Designing a minibinder against flagellar FliJ

The helical surface of the flagellar protein FliJ poses a mixed chemical problem. Aromatic and aliphatic side chains lie among glutamines and charges of both signs, so a binder has to cover nonpolar patches while leaving polar groups a partner or access to water.

Target sequence: MPRQFSLQPLHDLANNRVEAATRQLAALKQQWQLQEDKLKQLYAYQAEYRQRLHHTLTQGVDMTRMRDFQVFLHKLDLAIRQQQVEIEHARMRWENGQRAWMEERRKLKTYDVLKTRHQRKEAQREGRIEQREQDEHARKSHALKKPMEE

Starting binder, 72 residues with two main helices: MSRPPTTPEEREEEARLRREADAAQDELRDARGRYYADVKASGGVNSPEAERSYREVQRAQRRFQRALRRAL

Modelled complex:
Amino acid sequence: MPRQFSLQPLHDLANNRVEAATRQLAALKQQWQLQEDKLKQLYAYQAEYRQRLHHTLTQGVDMTRMRDFQVFLHKLDLAIRQQQVEIEHARMRWENGQRAWMEERRKLKTYDVLKTRHQRKEAQREGRIEQREQDEHARKSHALKKPMEE
Amino acid sequence: MSRPPTTPEEREEEARLRREADAAQDELRDARGRYYADVKASGGVNSPEAERSYREVQRAQRRFQRALRRAL
């Protein structure tokens, strides 16, 4: 009967940590994509507001309204620049998650190697026991089968 | 098929919606600042504090995007 792998609880824990890191990495990628989508929405709003400014000019210029439009478009441009910074932060978070995932995977590989060594060592032990039993069976069979001569 | 002239009430509503978008933008910037500070305090790793403040950023982003659409 093979002896159990003494580090099996740590191997199980390492598996669970890789799974958790994998889920976190997927979530970070989706958060990064969400920030990219927010930027696309801001560009779309910017284009819409520029069209409204153009149409306002065709109706005769109210300088207060024109000034308010231009101030708002400037603030929207600032929002776009800030969103670009947020995209960079989301990318960095995803990259950090990748490094964390790779580290957990490295830990799991260590336990995989140790478990493989354990399994080989137990297979060798089982083979030696089996060989001894076969050798003993052959000796007993040979002794019983060999008649006394005459 | 030109648009009707903008009334004083419509101009007041436009200005109000822009002020609301401005306020939401300020709230988003403040939420981002708290998130960045939490990340810095944790050495750039995920922490319960950074996760909570990041959720606040997400809520502020939604409010800002809604305010922008309404100001459109």

All structures and outcomes here are computed, not measured. Each candidate is made from the best design so far, called the baseline, and compared with it.

Where D22Q is made, predicted affinity falls sharply. Asp22, in the binder's first helix, forms a salt bridge with target Lys75, and with neutral glutamine no reliable binding arrangement emerges. The charge pair may help hold this helix in register.

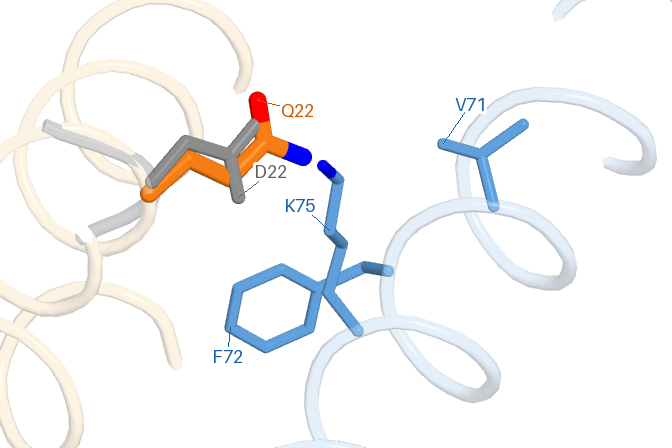
D22Q is shown with target Val71, Phe72 and Lys75, with the old side chain gray, the new one orange and target residues blue. The close-ups each come from a single predicted structure, whose polar contacts are dashed; the text follows the consensus of the predictions, so the two can differ.

Once R32Q is introduced, binding is expected to decrease greatly. Arg32, further along the first helix, pairs with target Glu86 and hydrogen bonds to target Gln83. Glutamine is shorter and uncharged, and this candidate cannot be placed on the target with confidence.

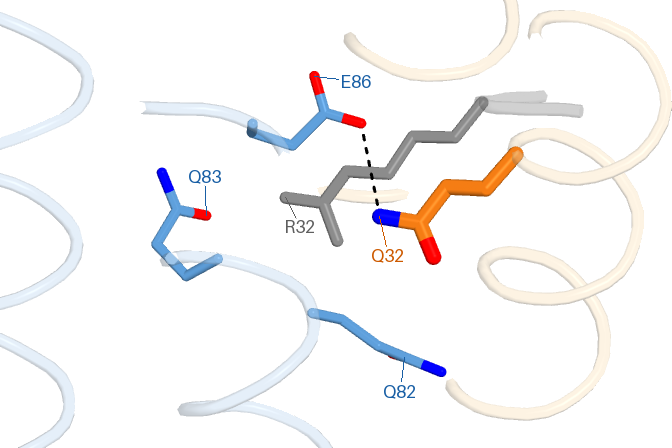
R32Q is shown with target Gln82, Gln83 and Glu86.

Bearing Q61I+R69Q+L72I, the binder is predicted to bind far less strongly. In the baseline's second helix, Gln61 hydrogen bonds to target Gln35 and Arg69 grazes target Tyr45. The binder's terminal Leu72 rests against target Glu48 and Tyr49, its backbone bonding to target Arg52. The candidate has no dependable pose, and no single mutation can be blamed.

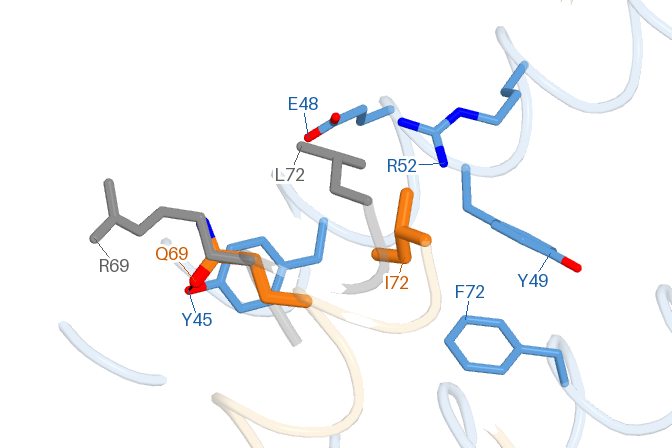
L72I and R69Q are shown with target Tyr45, Glu48, Tyr49, Arg52 and Phe72.

With A21S+V45P+E51D, modelled binding improves. The first helix gives up the contact of Ala21 with target Phe72, but two previously idle positions engage. Pro45, in the connecting loop, lies against target Arg93 and Asn96, while Asp51 in the second helix forms a salt bridge with that arginine. Binder Asn46 gains hydrogen bonds to it too. This cluster plausibly explains the gain, though no mutation is tested alone. All three enter the baseline.

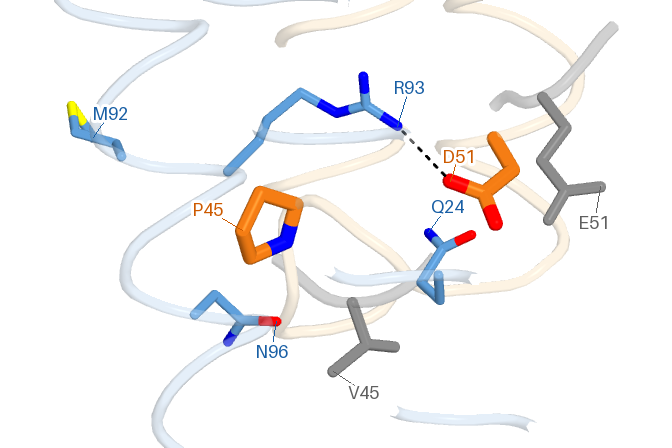
V45P and E51D are shown with target Met92, Arg93 and Asn96.

R69P probably leaves the binder holding much less tightly, according to the prediction. In this baseline, binder Arg69 lies against target Tyr45 and pairs with target Glu48. Proline only brushes the tyrosine, and the binder shifts. Lacking a backbone amide hydrogen, proline likely distorts the end of the second helix.

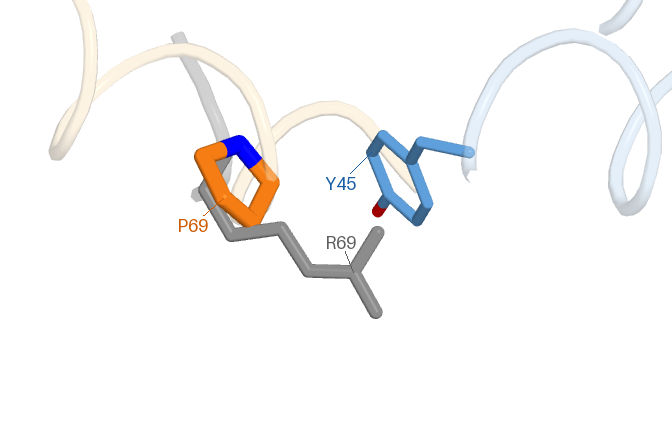
R69P is shown with target Tyr45, the old binder laid onto the new pose.

The computed effect of R32K+P45E+Y54S on target engagement is a large reduction. Binder Lys32 loses the salt bridge to target Glu86, and Glu45 loses proline's packing against target Arg93 and Asn96. In the second helix, Tyr54 touches target Glu86 and Arg93, whereas serine bonds to target Gln30 and Gln33. The binder docks differently, so individual contributions cannot be separated.

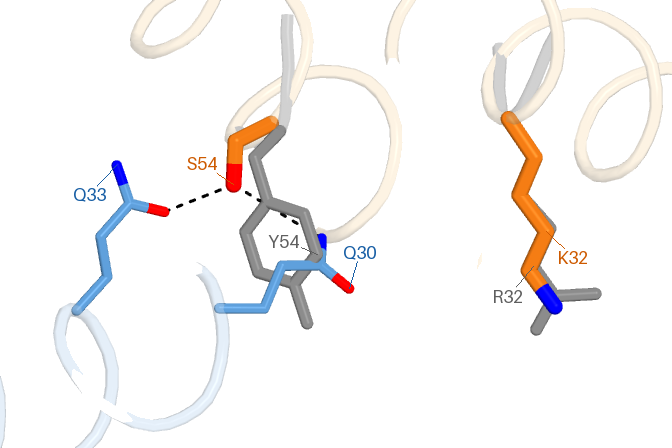
Y54S and R32K are shown with target Gln30 and Gln33, the old binder laid onto the new pose.

Where R18H is made, predicted affinity is essentially preserved. Arginine and histidine at this first-helix position both lean on target Phe72, suggesting that either flat group can cover the ring. The baseline keeps Arg18.

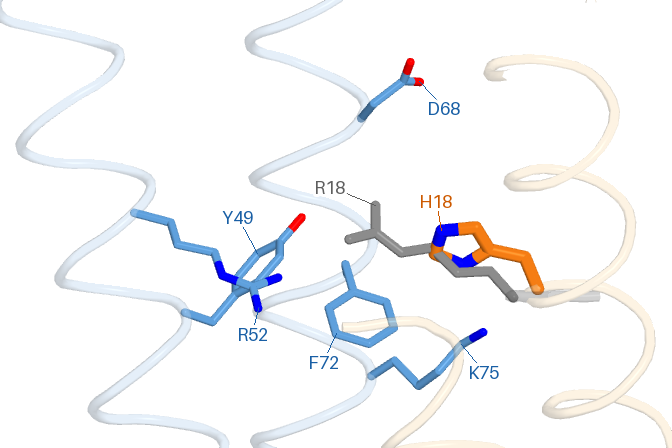
R18H is shown with target Tyr49, Arg52, Asp68 and Phe72.

Once D22K is introduced, binding is expected to drop steeply. A positive side chain replaces the binder's acidic partner for target Lys75, and no trustworthy pose results. Repulsion may contribute, but since glutamine also fares badly, loss of the aspartate is the simpler explanation.

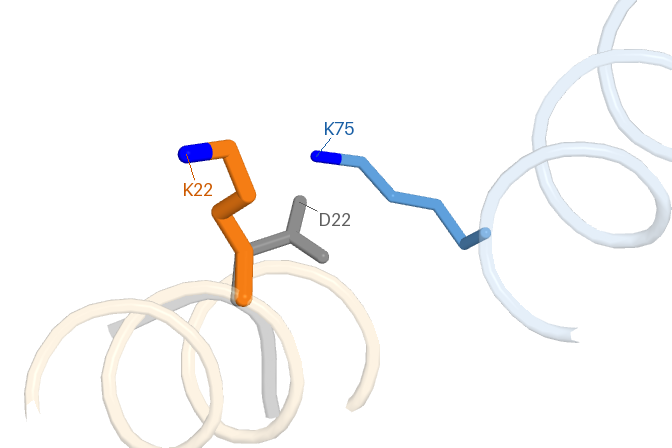
D22K is shown with target Lys75, the variant laid onto the earlier design's pose.

Bearing L72Y, the binder is modelled as binding much less strongly. Its terminal leucine now sits against target Tyr45 and Phe72. Tyrosine keeps the backbone bond to target Arg52 but packs against target Tyr49 and Phe72, while binder Leu68 loses target Leu76 and binder Arg18 loses target Phe72. The larger ring seems to unsettle the surrounding nonpolar packing.

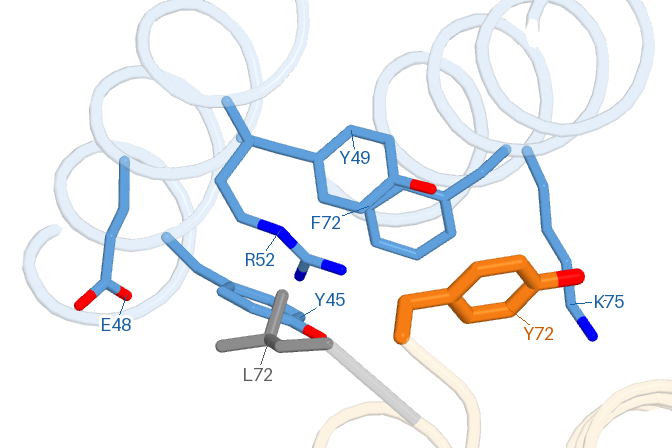
L72Y is shown with target Tyr45, Tyr49, Arg52 and Phe72.

With Q25E+F64V+Q65E, predicted binding weakens. Glu25 in the first helix turns a glancing contact into a salt bridge with target Lys75. Glu65 in the second trades hydrogen bonds to target Lys38 and Gln41 for a bridge to that lysine. Binder Val64, however, loses phenylalanine's contact with target Ala79. The new charge pairs may not repay the lost packing and their own desolvation, but the mutations are not separated.

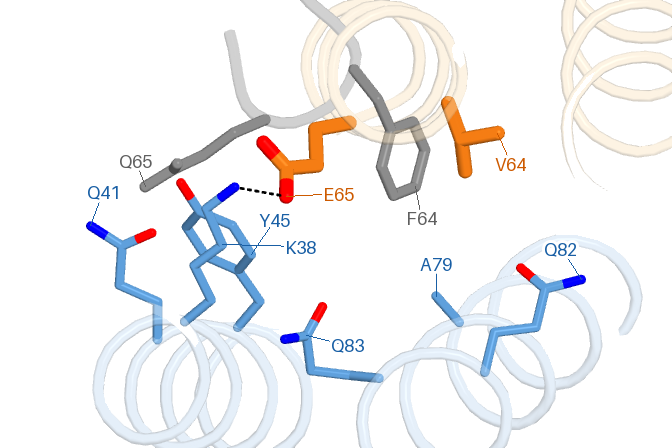
Q65E and F64V are shown with target Lys38, Gln41 and Ala79.

R69Y is predicted to leave the binder holding about as tightly. Tyrosine maintains the packing against target Tyr45 without the salt bridge to target Glu48. That bridge therefore looks dispensable, which supports a backbone explanation for the proline result. The baseline keeps Arg69.

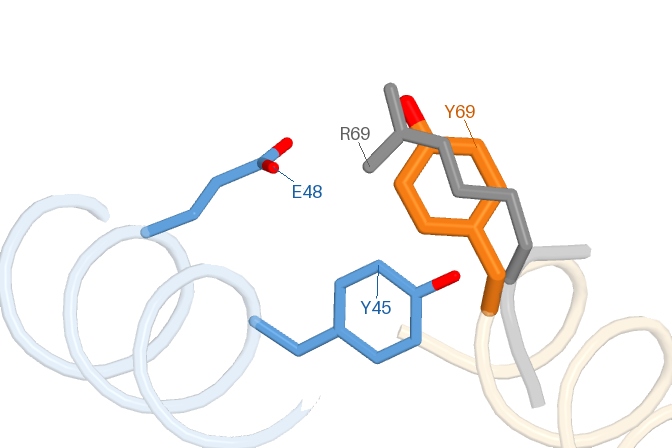
R69Y is shown with target Tyr45 and Glu48.

The computed effect of Q65F on target engagement is an improvement. Binder Gln65 hydrogen bonds to target Lys38 and Gln41, whereas phenylalanine packs against both and reaches target Leu42. The ring probably gains by covering the leucine and the carbon stems of its polar neighbours. Binder Tyr54 and Gln58 also acquire hydrogen bonds to target Gln31, though some contacts elsewhere lapse. Phe65 joins the baseline.

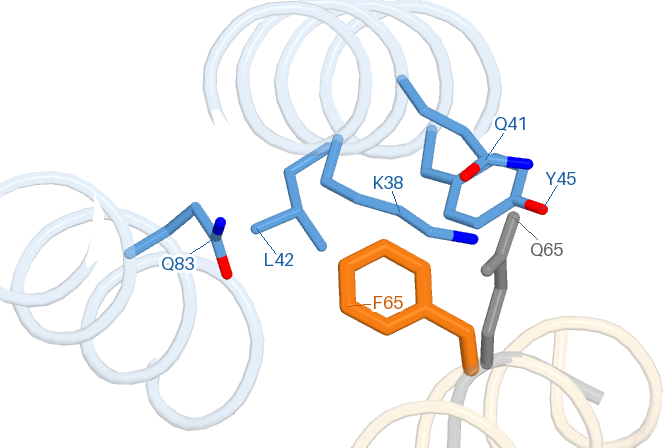
Q65F is shown with target Lys38, Gln41 and Leu42.

Where R32L is made, modelled affinity is roughly preserved. Leucine gives up the salt bridge but packs against target Gln82 and Glu86. Nonpolar contact may compensate in a way glutamine cannot, although R32Q is tested on an earlier baseline. Binder Arg32 stays.

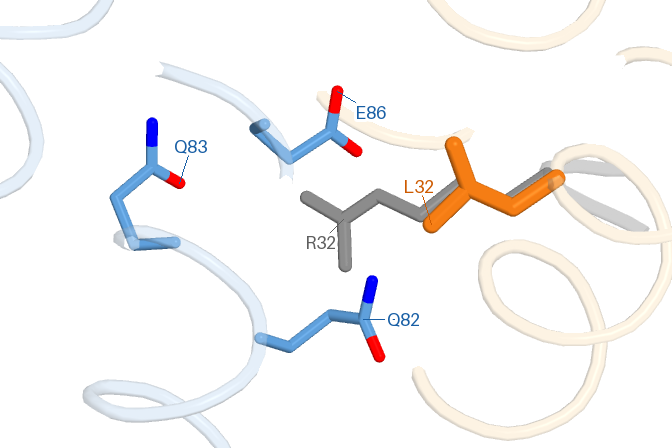
R32L is shown with target Gln82, Gln83 and Glu86.

Once P45W is introduced, binding is expected to stay level with the baseline. Tryptophan retains the loop's packing and backbone hydrogen bond with target Arg93, and exchanges target Asn96 for His89 and Met92. Binder Asn46 also loses target Asn96, so gains and losses may cancel. Proline is retained.

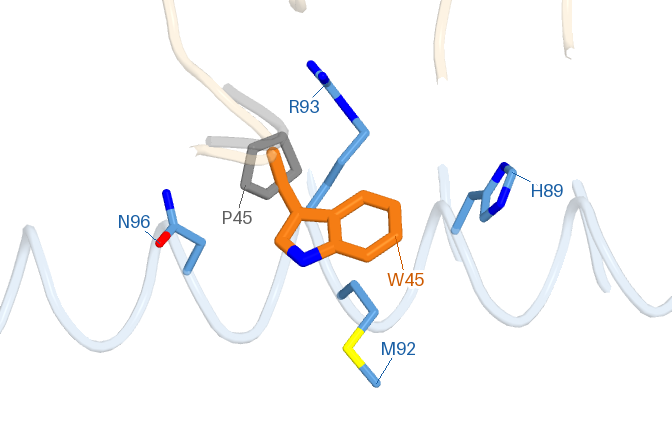
P45W is shown with target His89, Met92, Arg93 and Asn96.

Bearing R3K+R32K+V57Y, the binder is predicted to bind less strongly. Position 3, in its opening loop, only skims the target either way, and binder Lys32 keeps the bridge to target Glu86. In the second helix, Tyr57 hydrogen bonds to that glutamate, which valine hardly reaches. Binder Tyr54 loses its own bond there, and binder Asn46 loses packing. The tyrosines may compete, but the cause is not isolated.

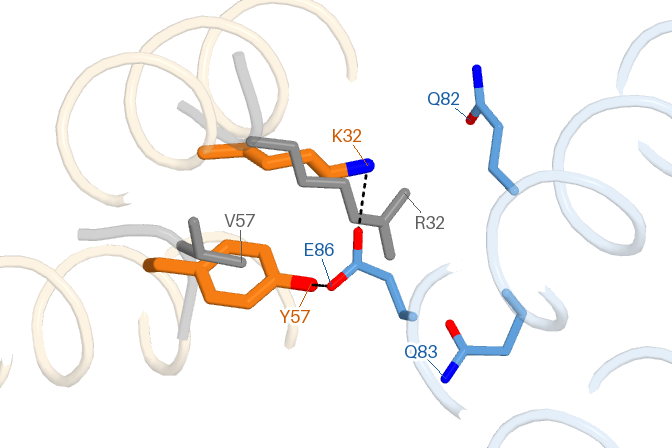
R32K and V57Y are shown with target Gln82, Gln83 and Glu86.

With L28F, computed binding holds steady. Leu28 in the binder's first helix has no lasting target contact, while phenylalanine reaches target Glu86. A ring against a charged side chain presumably offers little, and the mutation is not carried forward.

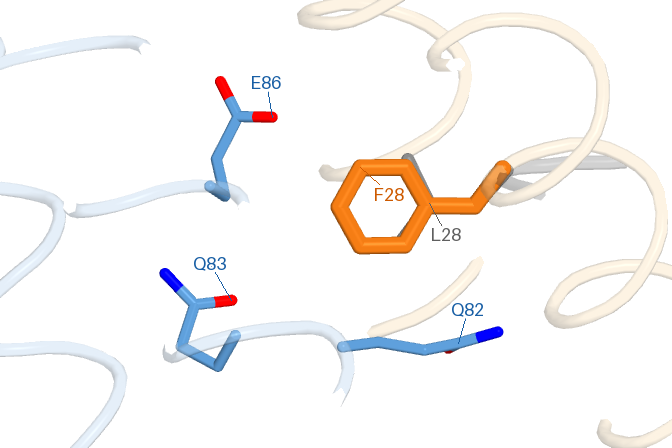
L28F is shown with target Gln82, Gln83 and Glu86.

E14H is expected to leave binding about as tight as before. Glu14 in the first helix pairs with target Arg65, while histidine makes no persistent contact. This outlying bridge apparently contributes little. The baseline is unchanged.

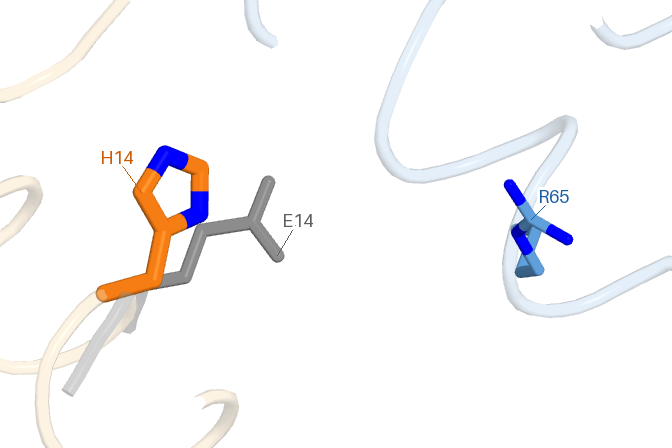
E14H is shown with target Arg65.

The best design carries A21S+V45P+E51D+Q65F. It is predicted to bind far better than the start, with a confidently modelled interface.

Final sequence: MSRPPTTPEEREEEARLRRESDAAQDELRDARGRYYADVKASGGPNSPEADRSYREVQRAQRRFFRALRRAL

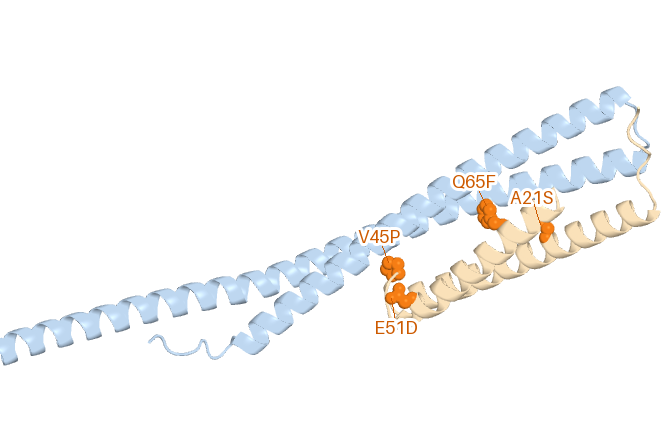
The whole final complex shows the target in pale blue, the binder in pale orange and side chains that differ from the start as orange spheres.

The predictions favor a nonpolar face along the binder's second helix and tail. Phe65 covers target Lys38, Gln41 and Leu42 and is the only gain traced to a single mutation. Binder Phe64 meets target Ala79, and binder Leu68 and Leu72 fit against target Tyr45 and Phe72. They also favor surrounding target Arg93 with binder Asn46, Asp51, Tyr54 and a packing residue at 45, either proline or tryptophan.

On the first helix, the predictions favor aspartate at 22, although its bridge to target Lys75 is not a steady contact in the final model, and arginine or leucine at 32 against target Glu86. Binder positions 14, 18, 28 and 69 allow some variation. The changes to avoid are neutralizing or reversing the charge at 22, glutamine at 32, proline at 69 and tyrosine at 72. Added salt bridges or contacts do not by themselves ensure stronger predicted binding.